# Refining a nanobody against cytochrome c oxidase assembly factor 6 homolog

The target is cytochrome c oxidase assembly factor 6 homolog, from Eutheria: MAAPSMKERQACWGARDLYWRCLDDNAEDAARCQKLRSSFEASCPQQWIKYFDKRRDYLKFKEKFEAGGFQSSQSTENS

Starting nanobody (both chains are numbered sequentially): QVQLQQSGGGLVQAGGSLRLSCAASGRTDGIIAIGWFRQAPGKEREFVGGINLSEDTITYADSVRGRFTISRDDAKATVYLQMNSLKPEDTAVYYCATSNEFGDIRRPSTYSIWGQGTQVTVSS

Structure prediction before any mutation:
Amino acid sequence: MAAPSMKERQACWGARDLYWRCLDDNAEDAARCQKLRSSFEASCPQQWIKYFDKRRDYLKFKEKFEAGGFQSSQSTENS
Amino acid sequence: QVQLQQSGGGLVQAGGSLRLSCAASGRTDGIIAIGWFRQAPGKEREFVGGINLSEDTITYADSVRGRFTISRDDAKATVYLQMNSLKPEDTAVYYCATSNEFGDIRRPSTYSIWGQGTQVTVSS
Repeated sequence: MAAPSMKERQACWGARDLYWRCLDDNAEDAARCQKLRSSFEASCPQQWIKYFDKRRDYLKFKEKFEAGGFQSSQSTENS
Repeated sequence: QVQLQQSGGGLVQAGGSLRLSCAASGRTDGIIAIGWFRQAPGKEREFVGGINLSEDTITYADSVRGRFTISRDDAKATVYLQMNSLKPEDTAVYYCATSNEFGDIRRPSTYSIWGQGTQVTVSS
């Protein structure tokens, strides 16, 4: 198998962005975004899905830390 | 199941240029990142630059920023390191490596598959 083509990557990113936007609009309630989750999973390589899920968790934690003054206790992300 | 084949090294005078290639084959559709590292004799392997394919982002070490450029050819599953304005200090064995995991792109431990290495020698 080759690396995902530009077309395949763009489809994956598009599906990711729709799913992430749905989560943004629905207070992170994944149950309300199930159809978009399925499209995301169908459009991306499995390792990329895992990567993007961890990336989103990091970004949401960072957003709360910066906006709400949360103390960071999570050490699994980059510096 | 991923194999990396490197090419393009050699001997060049200071101020010269070289382009290194890192061709990936096998199960490449899950690759998150491809990094370039180098190791001079008696030194630890150091990060040179890398590309996160899933984010379409490129990062360089400070020592090479502005002189080295990473590019890719997705159809060939190949990443290139264009090295310009080479200095004797750039003399090293250069390695490409791939990661299928979330992690710090600058750390060698993030990468599980490594190319065979190619010698770059910059004479004064």

All structures and binding effects described here are computed, not measured.

## Step 1: CDR3

With N100→S and F102→Y, predicted binding is improved, and the pair becomes the baseline. The starting nanobody cannot be placed reliably on the target. Now its Y102 rests against target Y51, K54 and R55, while S100 grazes target Q47. Tyrosine's ring and hydroxyl suit such an aromatic, basic patch, though either change could be responsible.

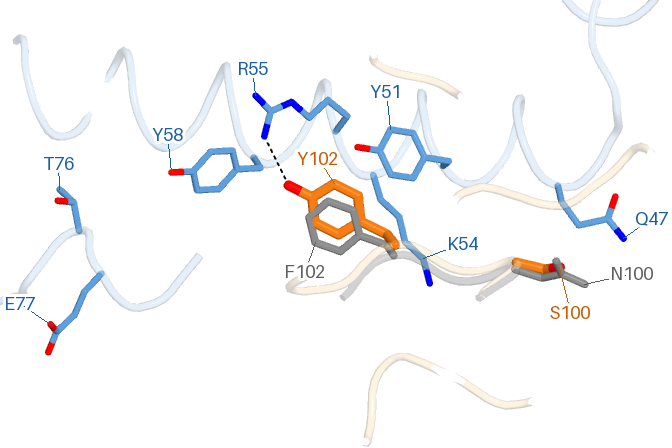
N100→S and F102→Y near target Q47, Y51, K54 and R55, with old side chains gray, new ones orange and target residues blue. Throughout, dashed lines are the polar contacts of just the one model drawn; the text follows the consensus of the predictions, so the two can differ.

## Step 2: CDR1

G30→R and I32→K are predicted to be strongly deleterious and are dropped. In the baseline, I32 lies against target W48 and Y51, and G30 skims target P45, Q47 and W48. The variant has no dependable binding pose. Two long, positive side chains probably fit poorly on this largely nonpolar surface.

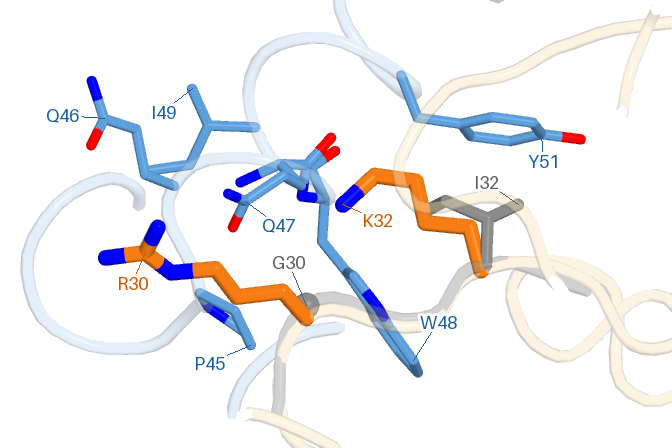
G30→R and I32→K, overlaid on the earlier pose, near target P45, Q47, W48 and Y51.

## Step 3: CDR2

Predicted affinity increases greatly with S54→A and D56→L, and both are kept. Binder A54 retains serine's backbone hydrogen bond to target W13 and its contacts with W48, Y51 and F52. Where D56 met only target W13, leucine also reaches M6 and R9, plausibly covering more nonpolar surface without burying a charge. Binder L53 trades contact with target W48 for a backbone hydrogen bond to R9.

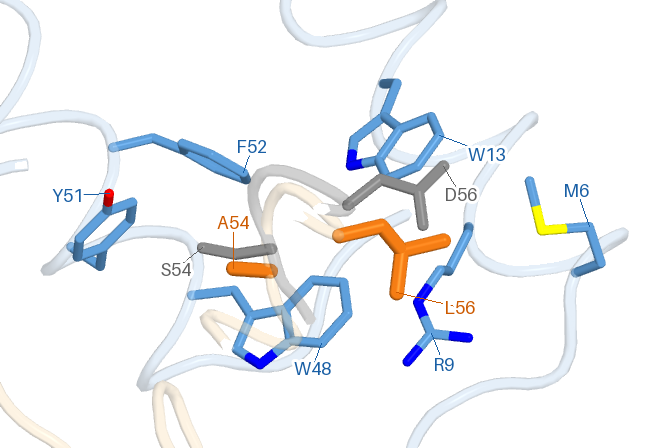
S54→A and D56→L with target M6, R9, W13, W48, Y51 and F52.

## Step 4: CDR1

A variant carrying T28→Y and I31→W is far inferior by the score, so the baseline stands. Binder T28 brushes target M1, A2 and A3, whereas tyrosine settles against A3 alone. Binder position 31 keeps its backbone hydrogen bond to target W48. The contacts explain little, although two bulky rings may strain the loop.

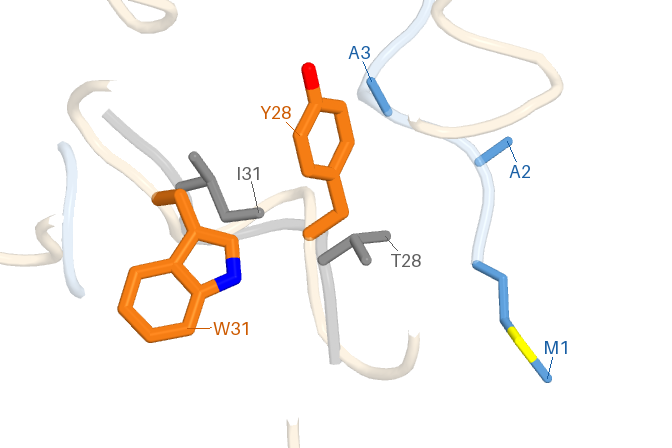
T28→Y and I31→W beside target M1, A2 and A3.

## Step 5: CDR1

I31→Y with I32→L underperforms heavily in silico and is discarded. The backbone hydrogen bond to target W48 survives again. However, binder L32 keeps only target Y51 of isoleucine's two aromatic partners, and binder Y102 stops leaning on target R55. Isoleucine's branching may matter at either position.

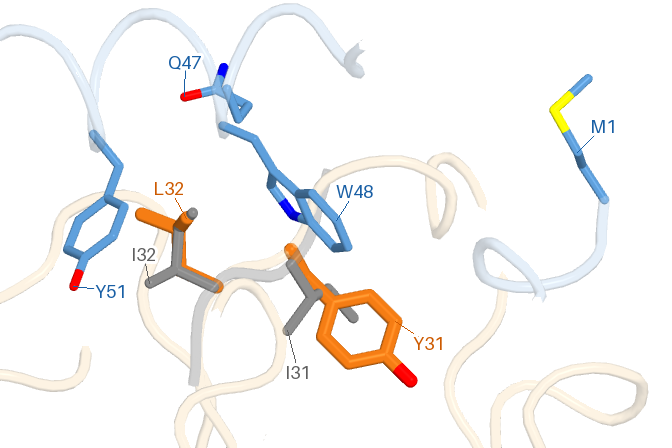
I31→Y and I32→L near target Q47, W48 and Y51.

## Step 6: CDR1

After T28→L and D29→I, predicted binding is reduced, and neither is retained. Binder L28 nestles against target M1 and A2, and I29 against M1 and P45. The original polar residues made only glancing contacts, so firmer nonpolar contact does not by itself make a better design.

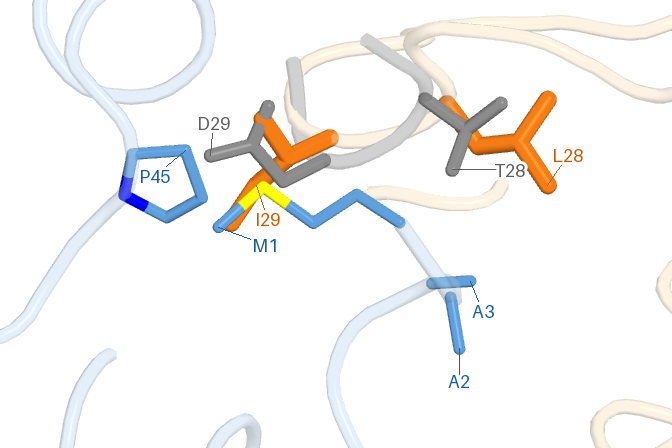
T28→L and D29→I with target M1, A2, A3 and P45.

## Step 7: CDR1 and CDR3

The combination of I34→T and E101→G is superior by the score and becomes the baseline. Neither binder position contacts the target consistently, before or after. The effect may be indirect, perhaps through loop shape. In this baseline, binder T28 hydrogen-bonds to the backbone of target M1 and A2.

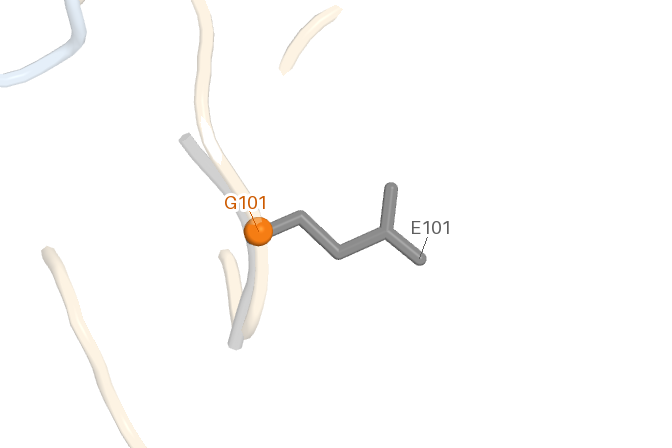
E101→G, with no target residue close enough to be drawn.

## Step 8: All three CDRs

T28→L, D29→L, E55→V and R106→N together lower predicted affinity sharply, and all are dropped. Binder E55 has a hydrogen bond to target Y51 and a salt bridge to target R55; valine can make neither and touches only F52. Binder L28 gives up threonine's hydrogen bonds, and binder Y102 loses its own to target R55.

Binder D74 also loses its side-by-side contact with target A3 and P4. In return, binder L29 adds target M1 and P45, and N106 grazes target Q74. The lost polar bonds probably outweigh these gains.

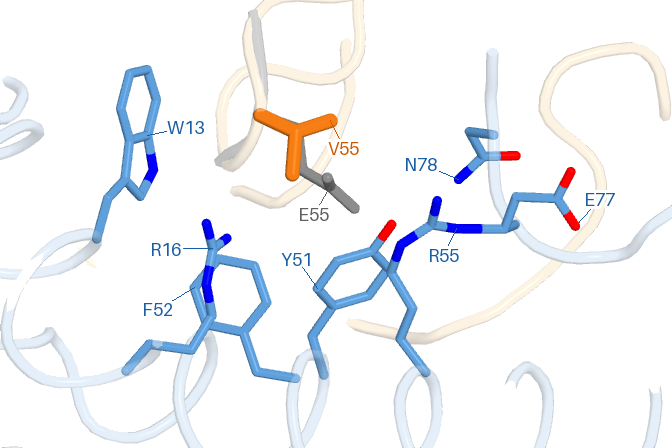
E55→V among target W13, Y51, F52 and R55.

## Step 9: CDR1 and CDR3

G30→F plus I105→R is predicted to be neutral, and the baseline stays. Binder F30 lies against target Q47, which glycine only skimmed. Binder R105 reaches target S79, where isoleucine had no lasting partner, and D29 picks up target P45. These added contacts bring no net gain.

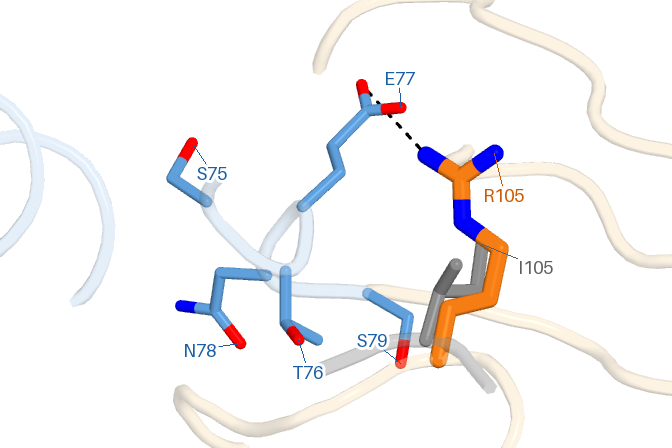
I105→R beside target residues S75 to S79.

## Step 10: All three CDRs

Predicted affinity decreases with G26→R, D29→Y, N52→V and R106→K, so none is carried forward. Binder V52 still touches target Y51 but cannot make asparagine's hydrogen bond, a plausible cost. Binder Y29 adds target P45 to its P4 contact. Binder position 26 still just brushes target M1, and 106 stays clear of the interface.

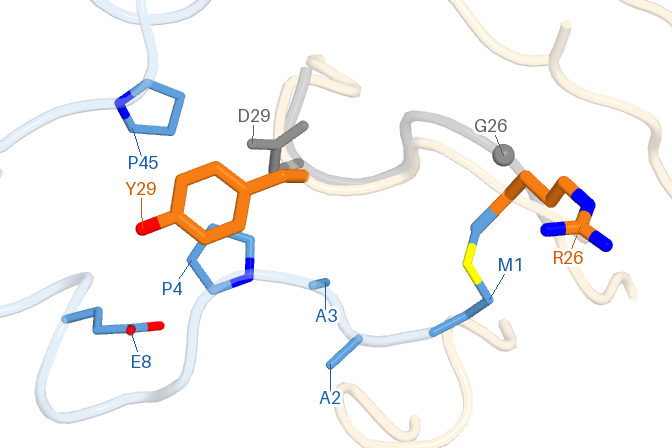
G26→R and D29→Y near target M1, P4 and P45.

## Step 11: CDR2 and CDR3

L56→S with G103→D underperforms in silico and is set aside. Binder S56 keeps target W13 but loses M6 and R9, while position 103 has no regular partner either way. The pose shifts, rearranging binder T28's hydrogen bonds and breaking binder L53's backbone bond to target R9. Serine seems too small to fill leucine's place.

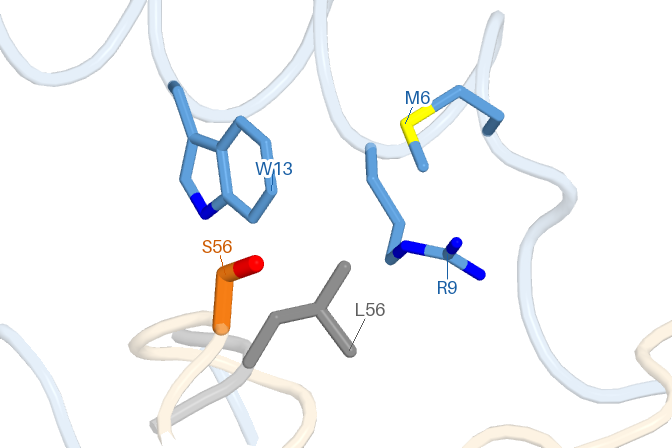
L56→S with target M6, R9 and W13.

## Step 12: CDR1 and CDR3

A33→S, R106→G, P108→E and T110→S are jointly predicted to be beneficial, and all enter the baseline. None of these binder positions holds a stable target contact, before or after. Binder D29 gains contact with target P45, but the contacts do not reveal which change helps.

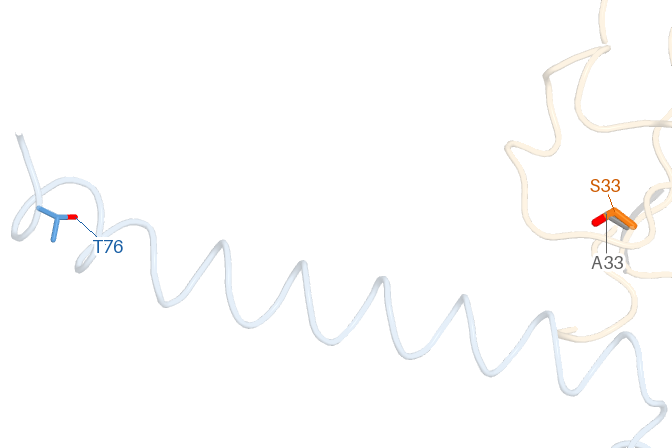
A33→S with target T76.

## Step 13: CDR1 and CDR2

With D29→E and L56→V, predicted binding is greatly reduced, and the baseline is kept. Binder D29 sits against target M1, P4 and P45, whereas the longer glutamate makes only fleeting contacts. Binder V56 reaches just target W13, as aspartate and serine did, suggesting that leucine's nonpolar length matters. Hydrogen bonds from binder T28, L53 and D74 to target A2, R9 and A3, respectively, also disappear.

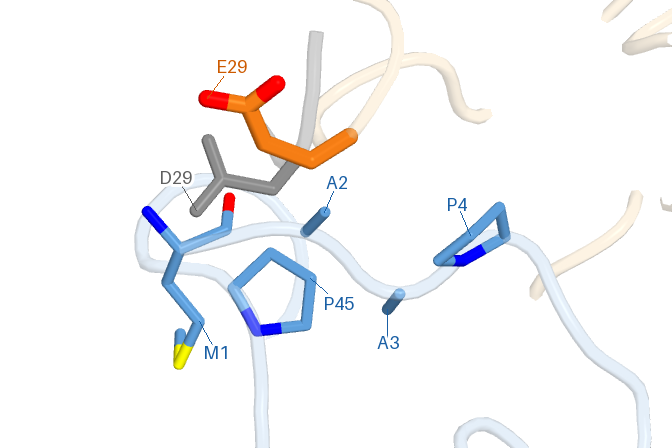
D29→E near target M1, P4 and P45.

## Step 14: CDR3

G101→E and Y102→F leave predicted binding essentially unchanged and are not adopted. Binder E101 loses glycine's slight touch on target Y51. Binder F102 gives up the hydrogen bond to target R55 but keeps the ring contacts and adds target Y58. Both changes undo parts of earlier gains, so those gains may depend on context or on the accompanying changes.

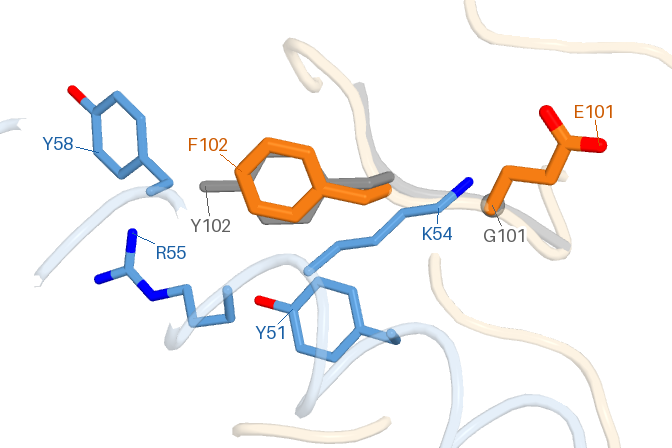
G101→E and Y102→F with target Y51, K54, R55 and Y58.

## Step 15: CDR2 and CDR3

The pair L53→P and Y102→F is far inferior by the score and is rejected. No reliable pose remains. Since F102 was tolerated in step 14, proline is the likelier cause. It restricts the backbone and lacks an amide hydrogen, which could disrupt the loop where binder L53 hydrogen-bonds to target R9.

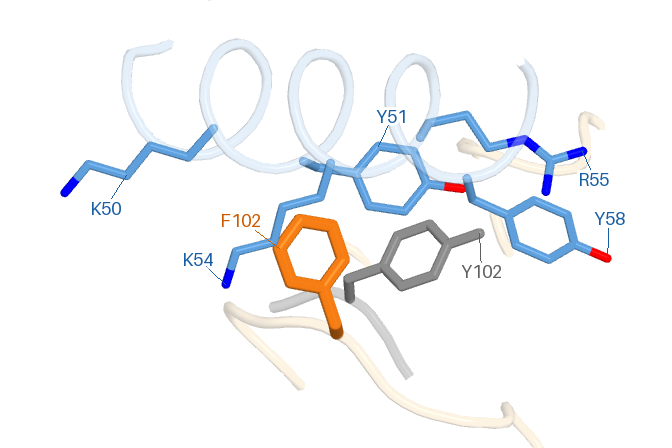
Y102→F, overlaid on the earlier pose, near target Y51, K54, R55 and Y58.

## Step 16: CDR1

G26→N and T28→L are predicted to be deleterious and are dropped. Like glycine, binder N26 only skims target M1. Binder L28 touches target A3 but lacks the hydroxyl to bond with the backbone of M1 and A2. A new contact between binder R27 and target M1 apparently does not compensate.

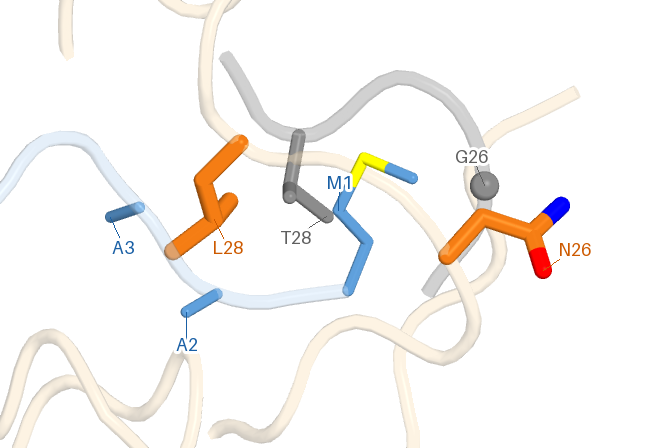
G26→N and T28→L beside target M1, A2 and A3.

## The resulting design

The best design combines steps 1, 3, 7 and 12. It far outperforms the start in silico and has a confidently predicted interface.

Final sequence: QVQLQQSGGGLVQAGGSLRLSCAASGRTDGIISTGWFRQAPGKEREFVGGINLAELTITYADSVRGRFTISRDDAKATVYLQMNSLKPEDTAVYYCATSSGYGDIGRESSYSIWGQGTQVTVSS

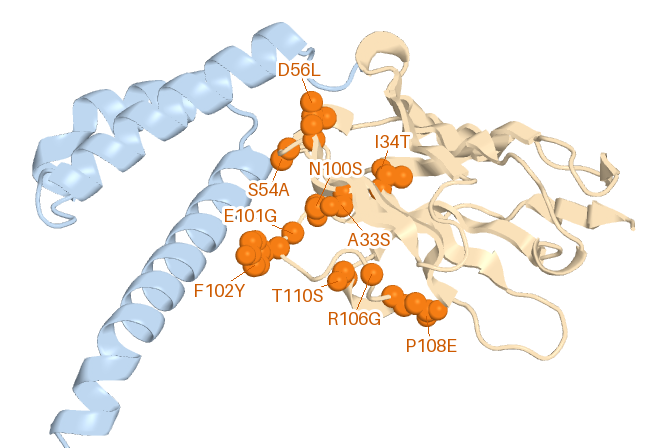
The final complex, with the target pale blue, the binder pale orange and side chains that differ from the start as orange spheres.

## What this target wants

The predictions favor nonpolar contact ringed by specific polar bonds. In the binder's CDR2, they favor a small A54 against target W48 and Y51, and leucine at 56 spanning target M6, R9 and W13. Binder N52 and E55 supply hydrogen bonds to target Y51, and E55's negative charge pairs with target R55. The backbones of binder I31, L53 and A54 bond to target W48, R9 and W13, respectively.

Binder position 32 suits isoleucine against target W48 and Y51, and 102 suits an aromatic ring beside target Y51, K54 and R55. The target's N-terminal segment favors short polar residues: binder T28, D29 and framework D74, which also forms a salt bridge with target R9.

The predictions argue against proline at binder position 53, shorter side chains at 56, aromatic rings at 31, positive charges at 30 and 32 together, and nonpolar replacements at 28, 29, 52 or 55. Every change was tested alongside others, so these individual preferences remain inferences.